Student: The target is a bacterial DUF4298 domain-containing protein, with this sequence: MKATLTIEEFPIIRDALKREMALLEAKLQLIKEEVNGFEKRFNMSSSKFIQDFEQGILGDDQAFFEWWGLVRGAIKLEEKMSKIKAVLSS

The starting nanobody, numbered sequentially like the target, is: QVQLVESGGGLVQPGGRLRLSCAASGFDFKYSKMQWYRQSPGTERELVAAISAFGFIIDYGDSVKGRFTISRDNAKTTVYLEMNSLKPEDTATYYCSAKDGDRQYWGRGTQVTVSS

The two are predicted to dock like this:
């Protein structure tokens, strides 16, 4: 039998997911502030930057590796937060 | 109850500019993916642009890339579509959409007509 887990039936799990969501939100806000700094410094959106950097167009500036890591990390965290939100609203 | 209210549509000449807005309420906007879709008579509804809750994931349809810009203002619970260099093929009803977890909500749409 496959049981459908609902967040309302497992308060311990619901509370853990809410705490994880709060941590992800805090991390994402900090990353967004740093990414905004790079966008202003290089006058370029992060979506354009990722496209150009991953195609090898922009060269090997150390700042670009830092910017790239922040944006890729933020994408993964935002995907995780979206999944948690789906569970919490089901 | 969920509401998505589009505005800013209208008649514009080719090469023109419009800014669409979508005022949202009744759901957790700050954690929702927001999207713009469009549909012309006789065609399937197509994705125009999408923006994730924190804005790190942005997608555009191929035919609008470079001309349209999606943005969001979480304090005003509003998503925008800035449309530049408009073409007759951009003529359509434009729909705001929100994805909140597994649930998807739709506005009623606003008409954009690009014609001489």
């Amino acid at each position: 039998m496959k049981a459908t887990l609902t967040i309302e039936e497992f308060p311990i799990i619901r509370d853990a997911l809410k705490r994880e969501m709060a941590l992800l939100e805090a991390k994402l806000q900090l990353i967004k502030e740093e990414v905004n700094g790079f966008e202003k410094r290089f006058n370029m959106s992060s979506s354009k930057f990722i496209q150009d950097f991953e195609q090898g167009i922009l060269g090997d500036d150390q700042a670009f590796f830092e910017w790239w890591g922040l944006v890729r990390g933020a994408i993964k965290l935002e995907e995780k937060m979206s999944k948690i939100k789906a569970v919490l609203s089901s | 109850q969920v509401q998505l209210v589009e505005s800013g549509g209208g008649l514009v000449q080719p090469g023109g500019r419009l800014r669409l807005s979508c005022a949202a309420s009744g759901f957790d906007f700050k954690y929702s993916k927001m999207q713009w879709y469009r549909q012309s008579p006789g065609t399937e509804r197509e994705l125009v642009a999408a923006i994730s809750a924190f804005g790190f994931i942005i997608d555009y349809g191929d035919s609008v890339k470079g001309r349209f810009t999606i943005s969001r203002d979480n304090a005003k619970t509003t998503v925008y579509l800035e449309m530049n260099s408009l073409k007759p093929e951009d003529t359509a009803t434009y729909y705001c959409s929100a994805k909140d977890g597994d649930r998807q909500y739709w506005g009623r749409g606003t008409q954009v007509t690009v014609s001489s």

All structures and effects discussed here come from computation, not from experimental measurement.

What does D28E+G55P do to the nanobody?

Tutor: Asp28 in CDR1 has no steady target contact, and Gly55 in CDR2 only grazes the target's Glu78. The variant is predicted to weaken binding greatly. Glu28 reaches the target's Lys85 and Pro55 meets its Ala74 and Ile75, but the nanobody shifts, and its Ser52 and Ala53 lose their hydrogen bonds to Glu78. Proline restricts the backbone and may distort CDR2.

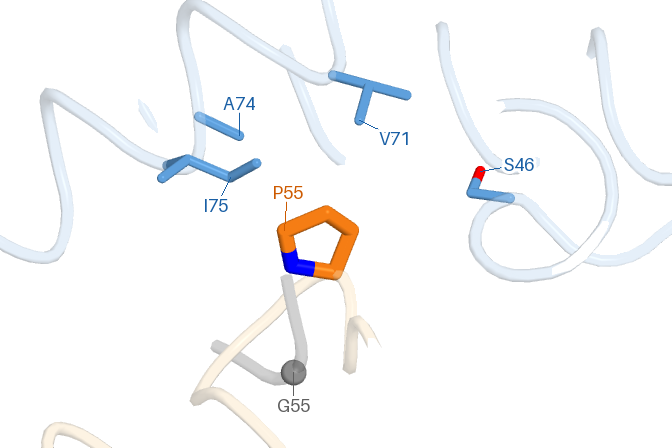
G55P near the target's Val71, Ala74 and Ile75, with the old side chain gray, the new one orange and target residues blue. These views use one predicted model apiece and draw its polar contacts as dashes; the discussion ignores those that don't recur across predictions.

Student: And F56K+R103E?

Tutor: The nanobody's Phe56 rests against the target's Leu28, Lys32, Val35, Ala74, Ile75 and Glu78, and its backbone hydrogen-bonds to Glu78. Arg103 in CDR3 makes no lasting contact. Predicted binding is far weaker, and no reliable pose emerges. A charged lysine probably suits this largely nonpolar patch poorly.

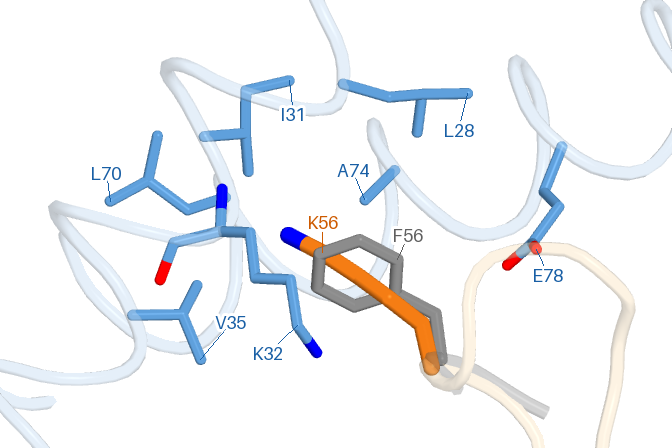
F56K overlaid on the parent's pose, near the target's Leu28, Lys32, Val35 and Ala74.

Student: What about F54L+I57L, both in CDR2?

Tutor: Phe54 lies against the target's Leu28, Glu78 and Met81, with backbone hydrogen bonds to Lys32 and Glu78. Ile57 touches the target's Glu79. This pair is predicted to weaken binding sharply, leaving the pose uncertain. Leucine is hydrophobic, but may not fill the space of a broad, flat ring at 54.

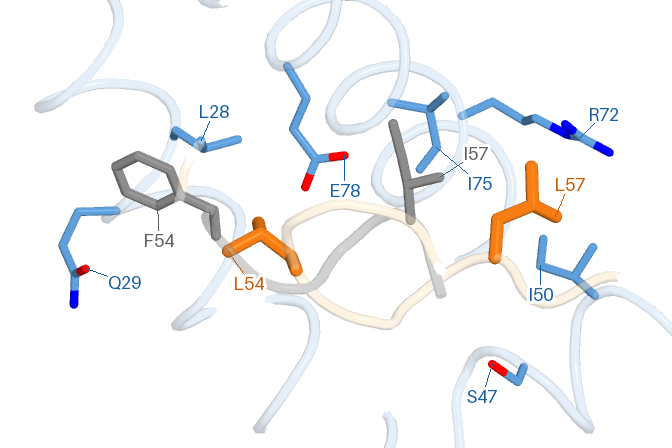
F54L and I57L near the target's Leu28, Gln29, Ile75 and Glu78.

Student: Suppose F54L comes with F56Q instead?

Tutor: These are the two rings that share the target's Leu28 and Glu78. A large loss of binding is predicted, with no dependable placement. Both aromatic surfaces are gone and one replacement is polar, so much of the hydrophobic burial is probably lost.

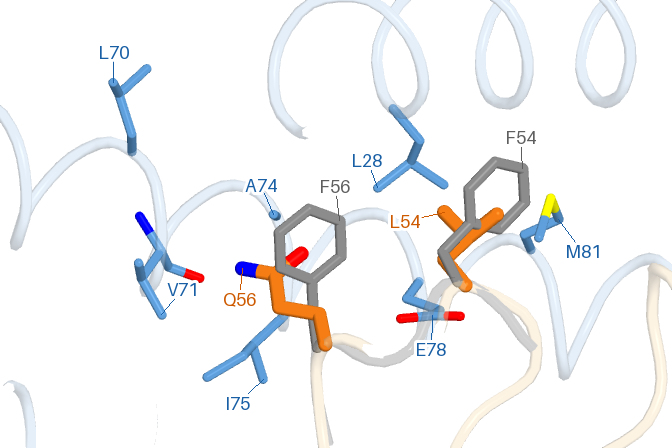
F54L and F56Q overlaid on the parent's pose, near the target's Leu28, Ala74, Glu78 and Met81.

Student: How does S52K+I57K fare?

Tutor: The nanobody's Ser52 touches and hydrogen-bonds to the target's Glu78, while Ile57 sits against its Glu79. Binding is expected to be much weaker, and the complex cannot be modelled with confidence. Lysines beside glutamates sound attractive, but a long side chain may not fit where serine makes a close hydrogen bond.

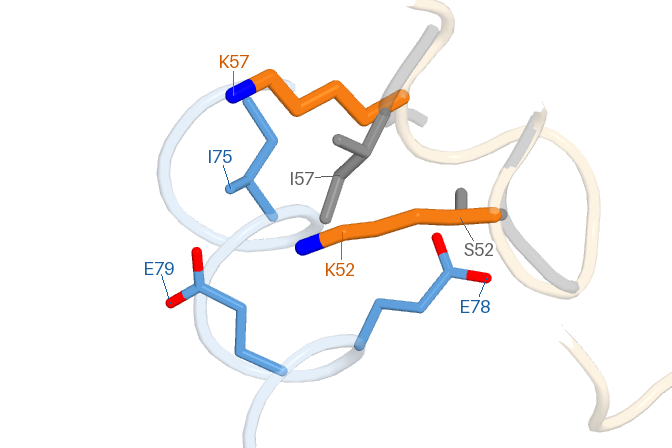
S52K and I57K overlaid on the parent's pose, near the target's Ile75, Glu78 and Glu79.

Student: What happens with F56W+D100H?

Tutor: Phe56 occupies the patch around the target's Leu28 and Val35, and Asp100 in CDR3 forms a salt bridge with its Lys85. The substitutions are predicted to weaken binding substantially. The pose shifts, with Trp56 reaching the target's Ser46 and Val71 but leaving Leu28, Ile75 and Glu78. His100 touches the target's Ala86, and the salt bridge is gone. The bulkier ring, the lost charge or both could be responsible.

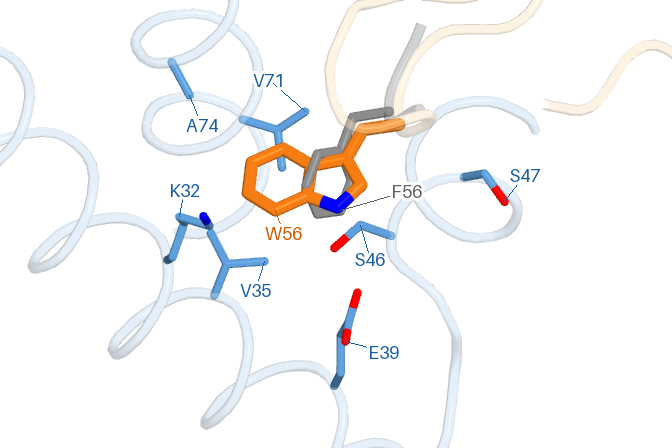
F56W near the target's Lys32, Val35, Ser46 and Val71, with the parent overlaid on the new pose.

Student: And S52N+F56K?

Tutor: Ser52 and Phe56 both hydrogen-bond to the target's Glu78, and the ring also covers the neighboring nonpolar patch. Predicted binding falls steeply, without a trustworthy pose. Lys56 has now appeared with two different partners and the same result, which casts suspicion on it and says little about Asn52.

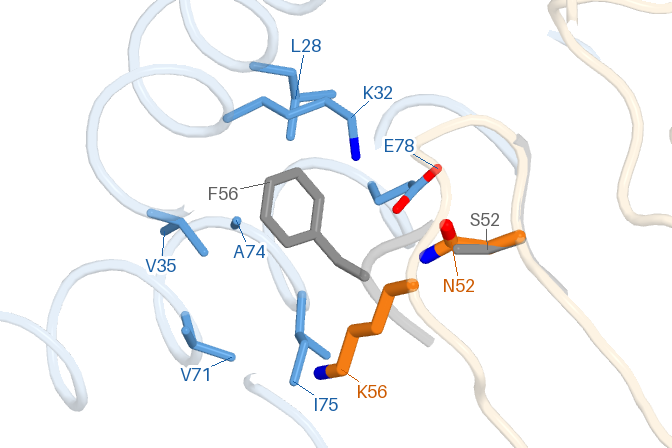
S52N and F56K overlaid on the parent's pose, near the target's Leu28, Val35 and Glu78.

Student: What of F54I+R103K?

Tutor: Phe54 contacts the target's Leu28, Glu78 and Met81, whereas Arg103 has no steady partner. This variant is predicted to bind far more weakly, and its placement is unresolved. Since the change at 103 preserves charge, the likelier cause is isoleucine, which branches near the backbone and lacks the ring's reach.

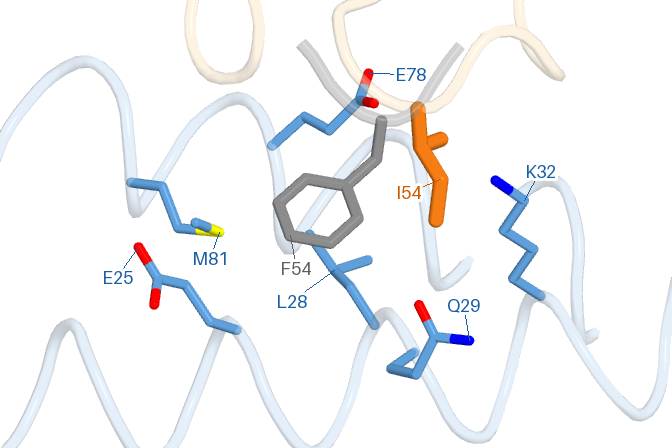
F54I near the target's Leu28, Lys32, Glu78 and Met81.

Student: How about Y31G+F54S?

Tutor: Tyr31 in CDR1 leans on the target's Glu25 and hydrogen-bonds to it, and Phe54 covers its Leu28 and Met81. The prediction is a severe weakening of binding, with no convincing pose. Replacing two large rings with tiny residues presumably leaves too little surface against the target's helices.

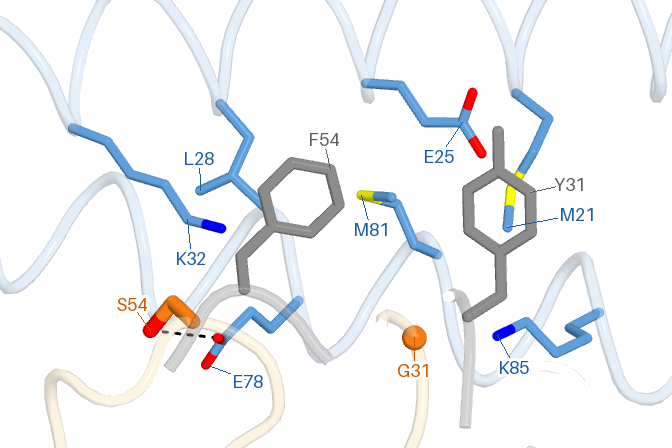
Y31G and F54S near the target's Glu25, Leu28, Glu78 and Met81.

Student: What does K30R+D102S do?

Tutor: Neither Lys30 in CDR1 nor Asp102 in CDR3 holds a steady contact with the target. The pair is predicted to strengthen binding, so this variant becomes the parent. Arg30 still has no regular partner, but Ser102 hydrogen-bonds to the target's Ser89 through both backbone and side chain. A small hydroxyl may suit that edge better than a carboxylate, although Arg30 could also contribute.

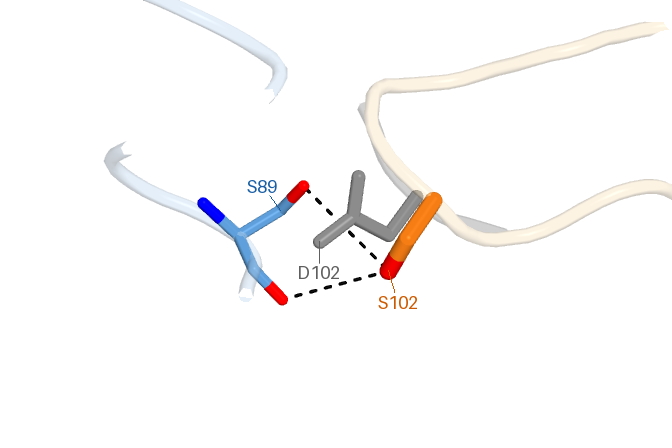
D102S beside the target's Ser89, with the previous parent overlaid on the new pose.

Student: On that parent, what about Y31V+F56L?

Tutor: Tyr31 now touches the target's Glu25 and makes a backbone hydrogen bond to its Lys85. Phe56 still covers the patch around Leu28 and Val35. Binding is predicted to weaken drastically, and no firm pose is found. Both replacements are hydrophobic, which suggests that size and shape matter as well in at least one position.

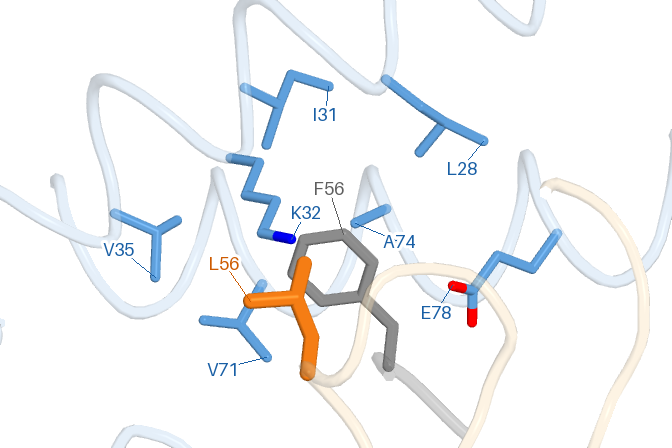
F56L near the target's Leu28, Ile31, Val35 and Ala74.

Student: And A53Q+Q104R?

Tutor: Ala53 in CDR2 offers only a backbone hydrogen bond to the target's Glu78, and Gln104 has no persistent contact. Stronger binding is predicted, and both substitutions carry forward. Gln53 lies against the target's Met81 and hydrogen-bonds to its Ser82, plausibly using space that alanine leaves empty. Arg104 gains no contact. Elsewhere, the nanobody's Arg30 forms a salt bridge with Glu25, and its Tyr31 reaches Met21 while losing the bond to Lys85, so the gain may be shared.

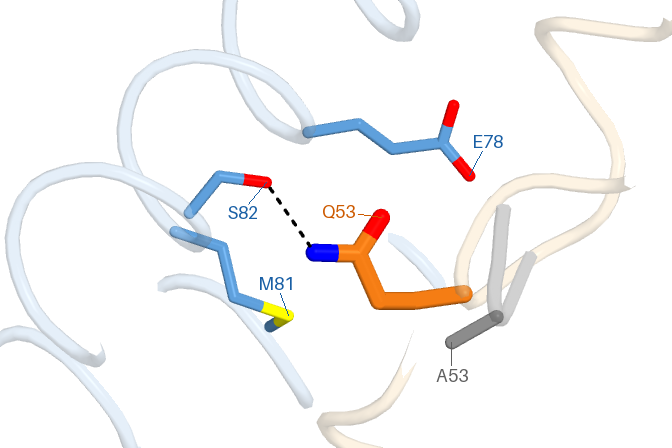
A53Q near the target's Glu78, Met81 and Ser82.

Student: What comes of K33T+I57L?

Tutor: Lys33 in CDR1 just brushes the target's Ser82, and Ile57 now rests on its Ile75. This variant is predicted to strengthen binding and becomes the parent. Thr33 and Leu57 keep those same contacts, so the gain has no obvious local explanation. The nanobody's Asp28 and Tyr31 settle against Lys85, and Gln53 bonds to the backbone of Glu78, while Phe56 loses its bond to that residue. Leu57 being acceptable here also points to Leu54 as the trouble in F54L+I57L.

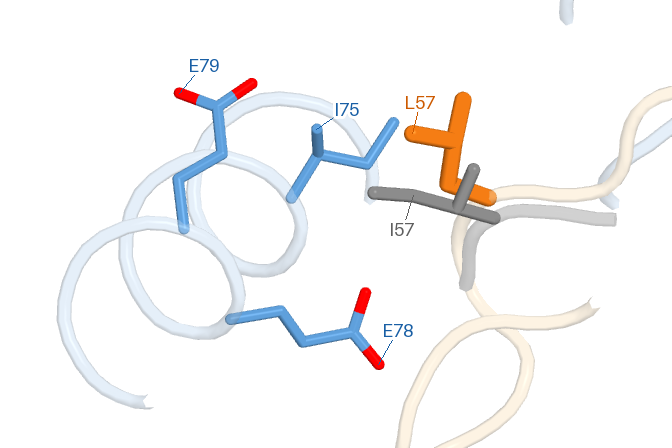
I57L near the target's Ile75, Glu78 and Glu79.

Student: How does D28Y+G101A compare?

Tutor: In this parent, Asp28 sits against the target's Lys85 and forms a salt bridge with it. Gly101 in CDR3 skims the target's Lys85, Ala86 and Ser89. Predicted binding is much weaker. The nanobody moves, and neither new residue keeps a steady contact. Tyrosine cannot replace the charge pairing, and alanine may crowd or stiffen the loop.

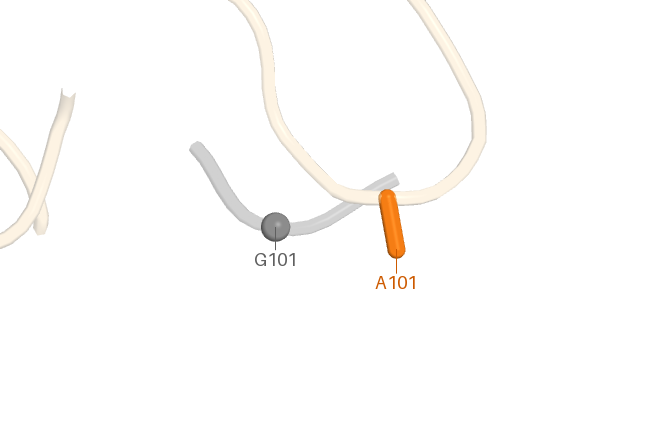
G101A, with the parent overlaid on the new pose and no target residue close enough to be drawn.

Student: What about Y31F+Q53S?

Tutor: Tyr31 spans the target's Met21, Glu25, Met81 and Lys85, and hydrogen-bonds to Glu25. Gln53 touches Met81 and bonds to Ser82 and the Glu78 backbone. The pair is predicted to weaken binding by a wide margin. Phe31 keeps most of the packing but loses Lys85 and the hydrogen bond, while Ser53 hardly reaches Glu78 and Met81. The lost polar contacts probably matter, though the two effects cannot be separated.

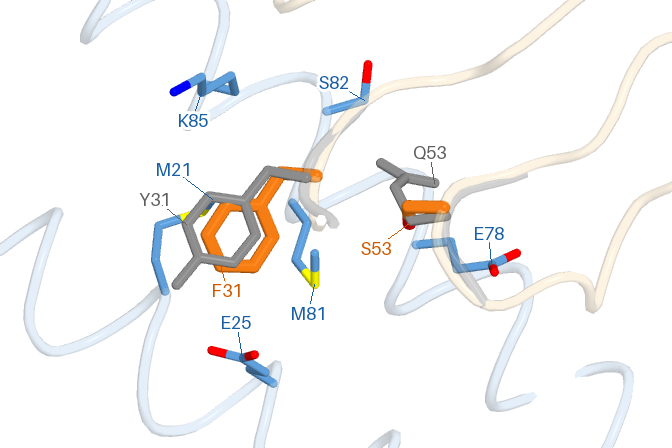
Y31F and Q53S near the target's Met21, Glu25, Glu78, Met81 and Ser82.

Student: And R30Y+D100Y?

Tutor: The nanobody's Arg30 and Asp100 form salt bridges with the target's Glu25 and Lys85, respectively. A major drop in binding is predicted. The pose shifts, neither tyrosine finds a steady partner, and Asp28 also loses its bridge to Lys85. These sites seem to call for complementary charge more than aromatic bulk.

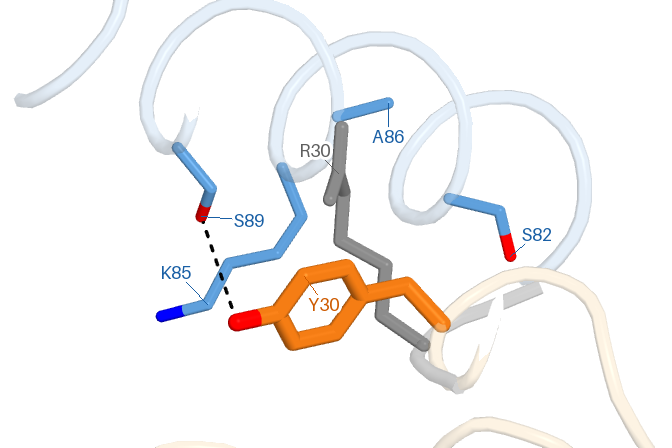
R30Y with the target's Ser82, Lys85, Ala86 and Ser89, and the parent overlaid on the new pose.

Student: Which design is best overall?

Tutor: The one combining K30R+K33T+A53Q+I57L+D102S+Q104R. It has a confidently modelled interface and is predicted to bind far more strongly than the starting nanobody. Its sequence is: QVQLVESGGGLVQPGGRLRLSCAASGFDFRYSTMQWYRQSPGTERELVAAISQFGFLIDYGDSVKGRFTISRDNAKTTVYLEMNSLKPEDTATYYCSAKDGSRRYWGRGTQVTVSS

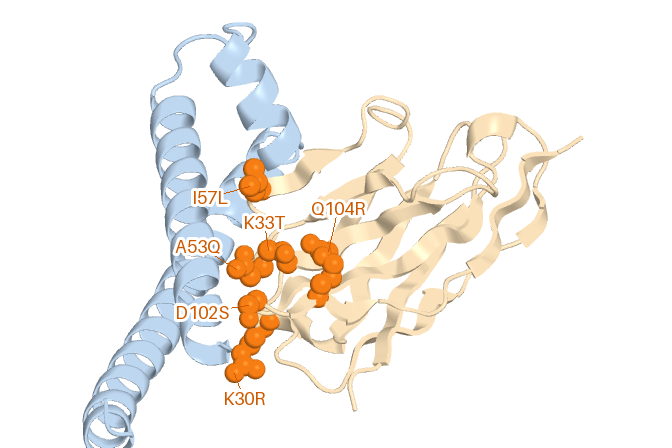
The final complex, with the target pale blue, the nanobody pale orange and side chains that differ from the start as orange spheres.

Student: So what does this target want from a binder?

Tutor: The predictions favor two phenylalanines in CDR2 against the target's helices: Phe54 on Leu28, Gln29 and Met81, and Phe56 on the patch including Leu28, Ile31, Val35, Val71 and Ala74. Beside them, the nanobody's small Ser52 and the backbone of Phe54 and Gly55 hydrogen-bond to the target's Glu78. Position 53 suits a longer polar side chain that reaches the target's Ser82, and 57 a hydrophobic one against its Ile75.

Around this core, they favor the nanobody's Tyr31 and positively charged Arg30 facing the target's Glu25, and aspartates at 28 and 100 facing its Lys85. They argue against replacing either phenylalanine, putting proline at 55, lengthening Ser52 or trading the salt bridges for aromatic rings. Because every variant changes two residues, each of these single-position preferences remains an inference.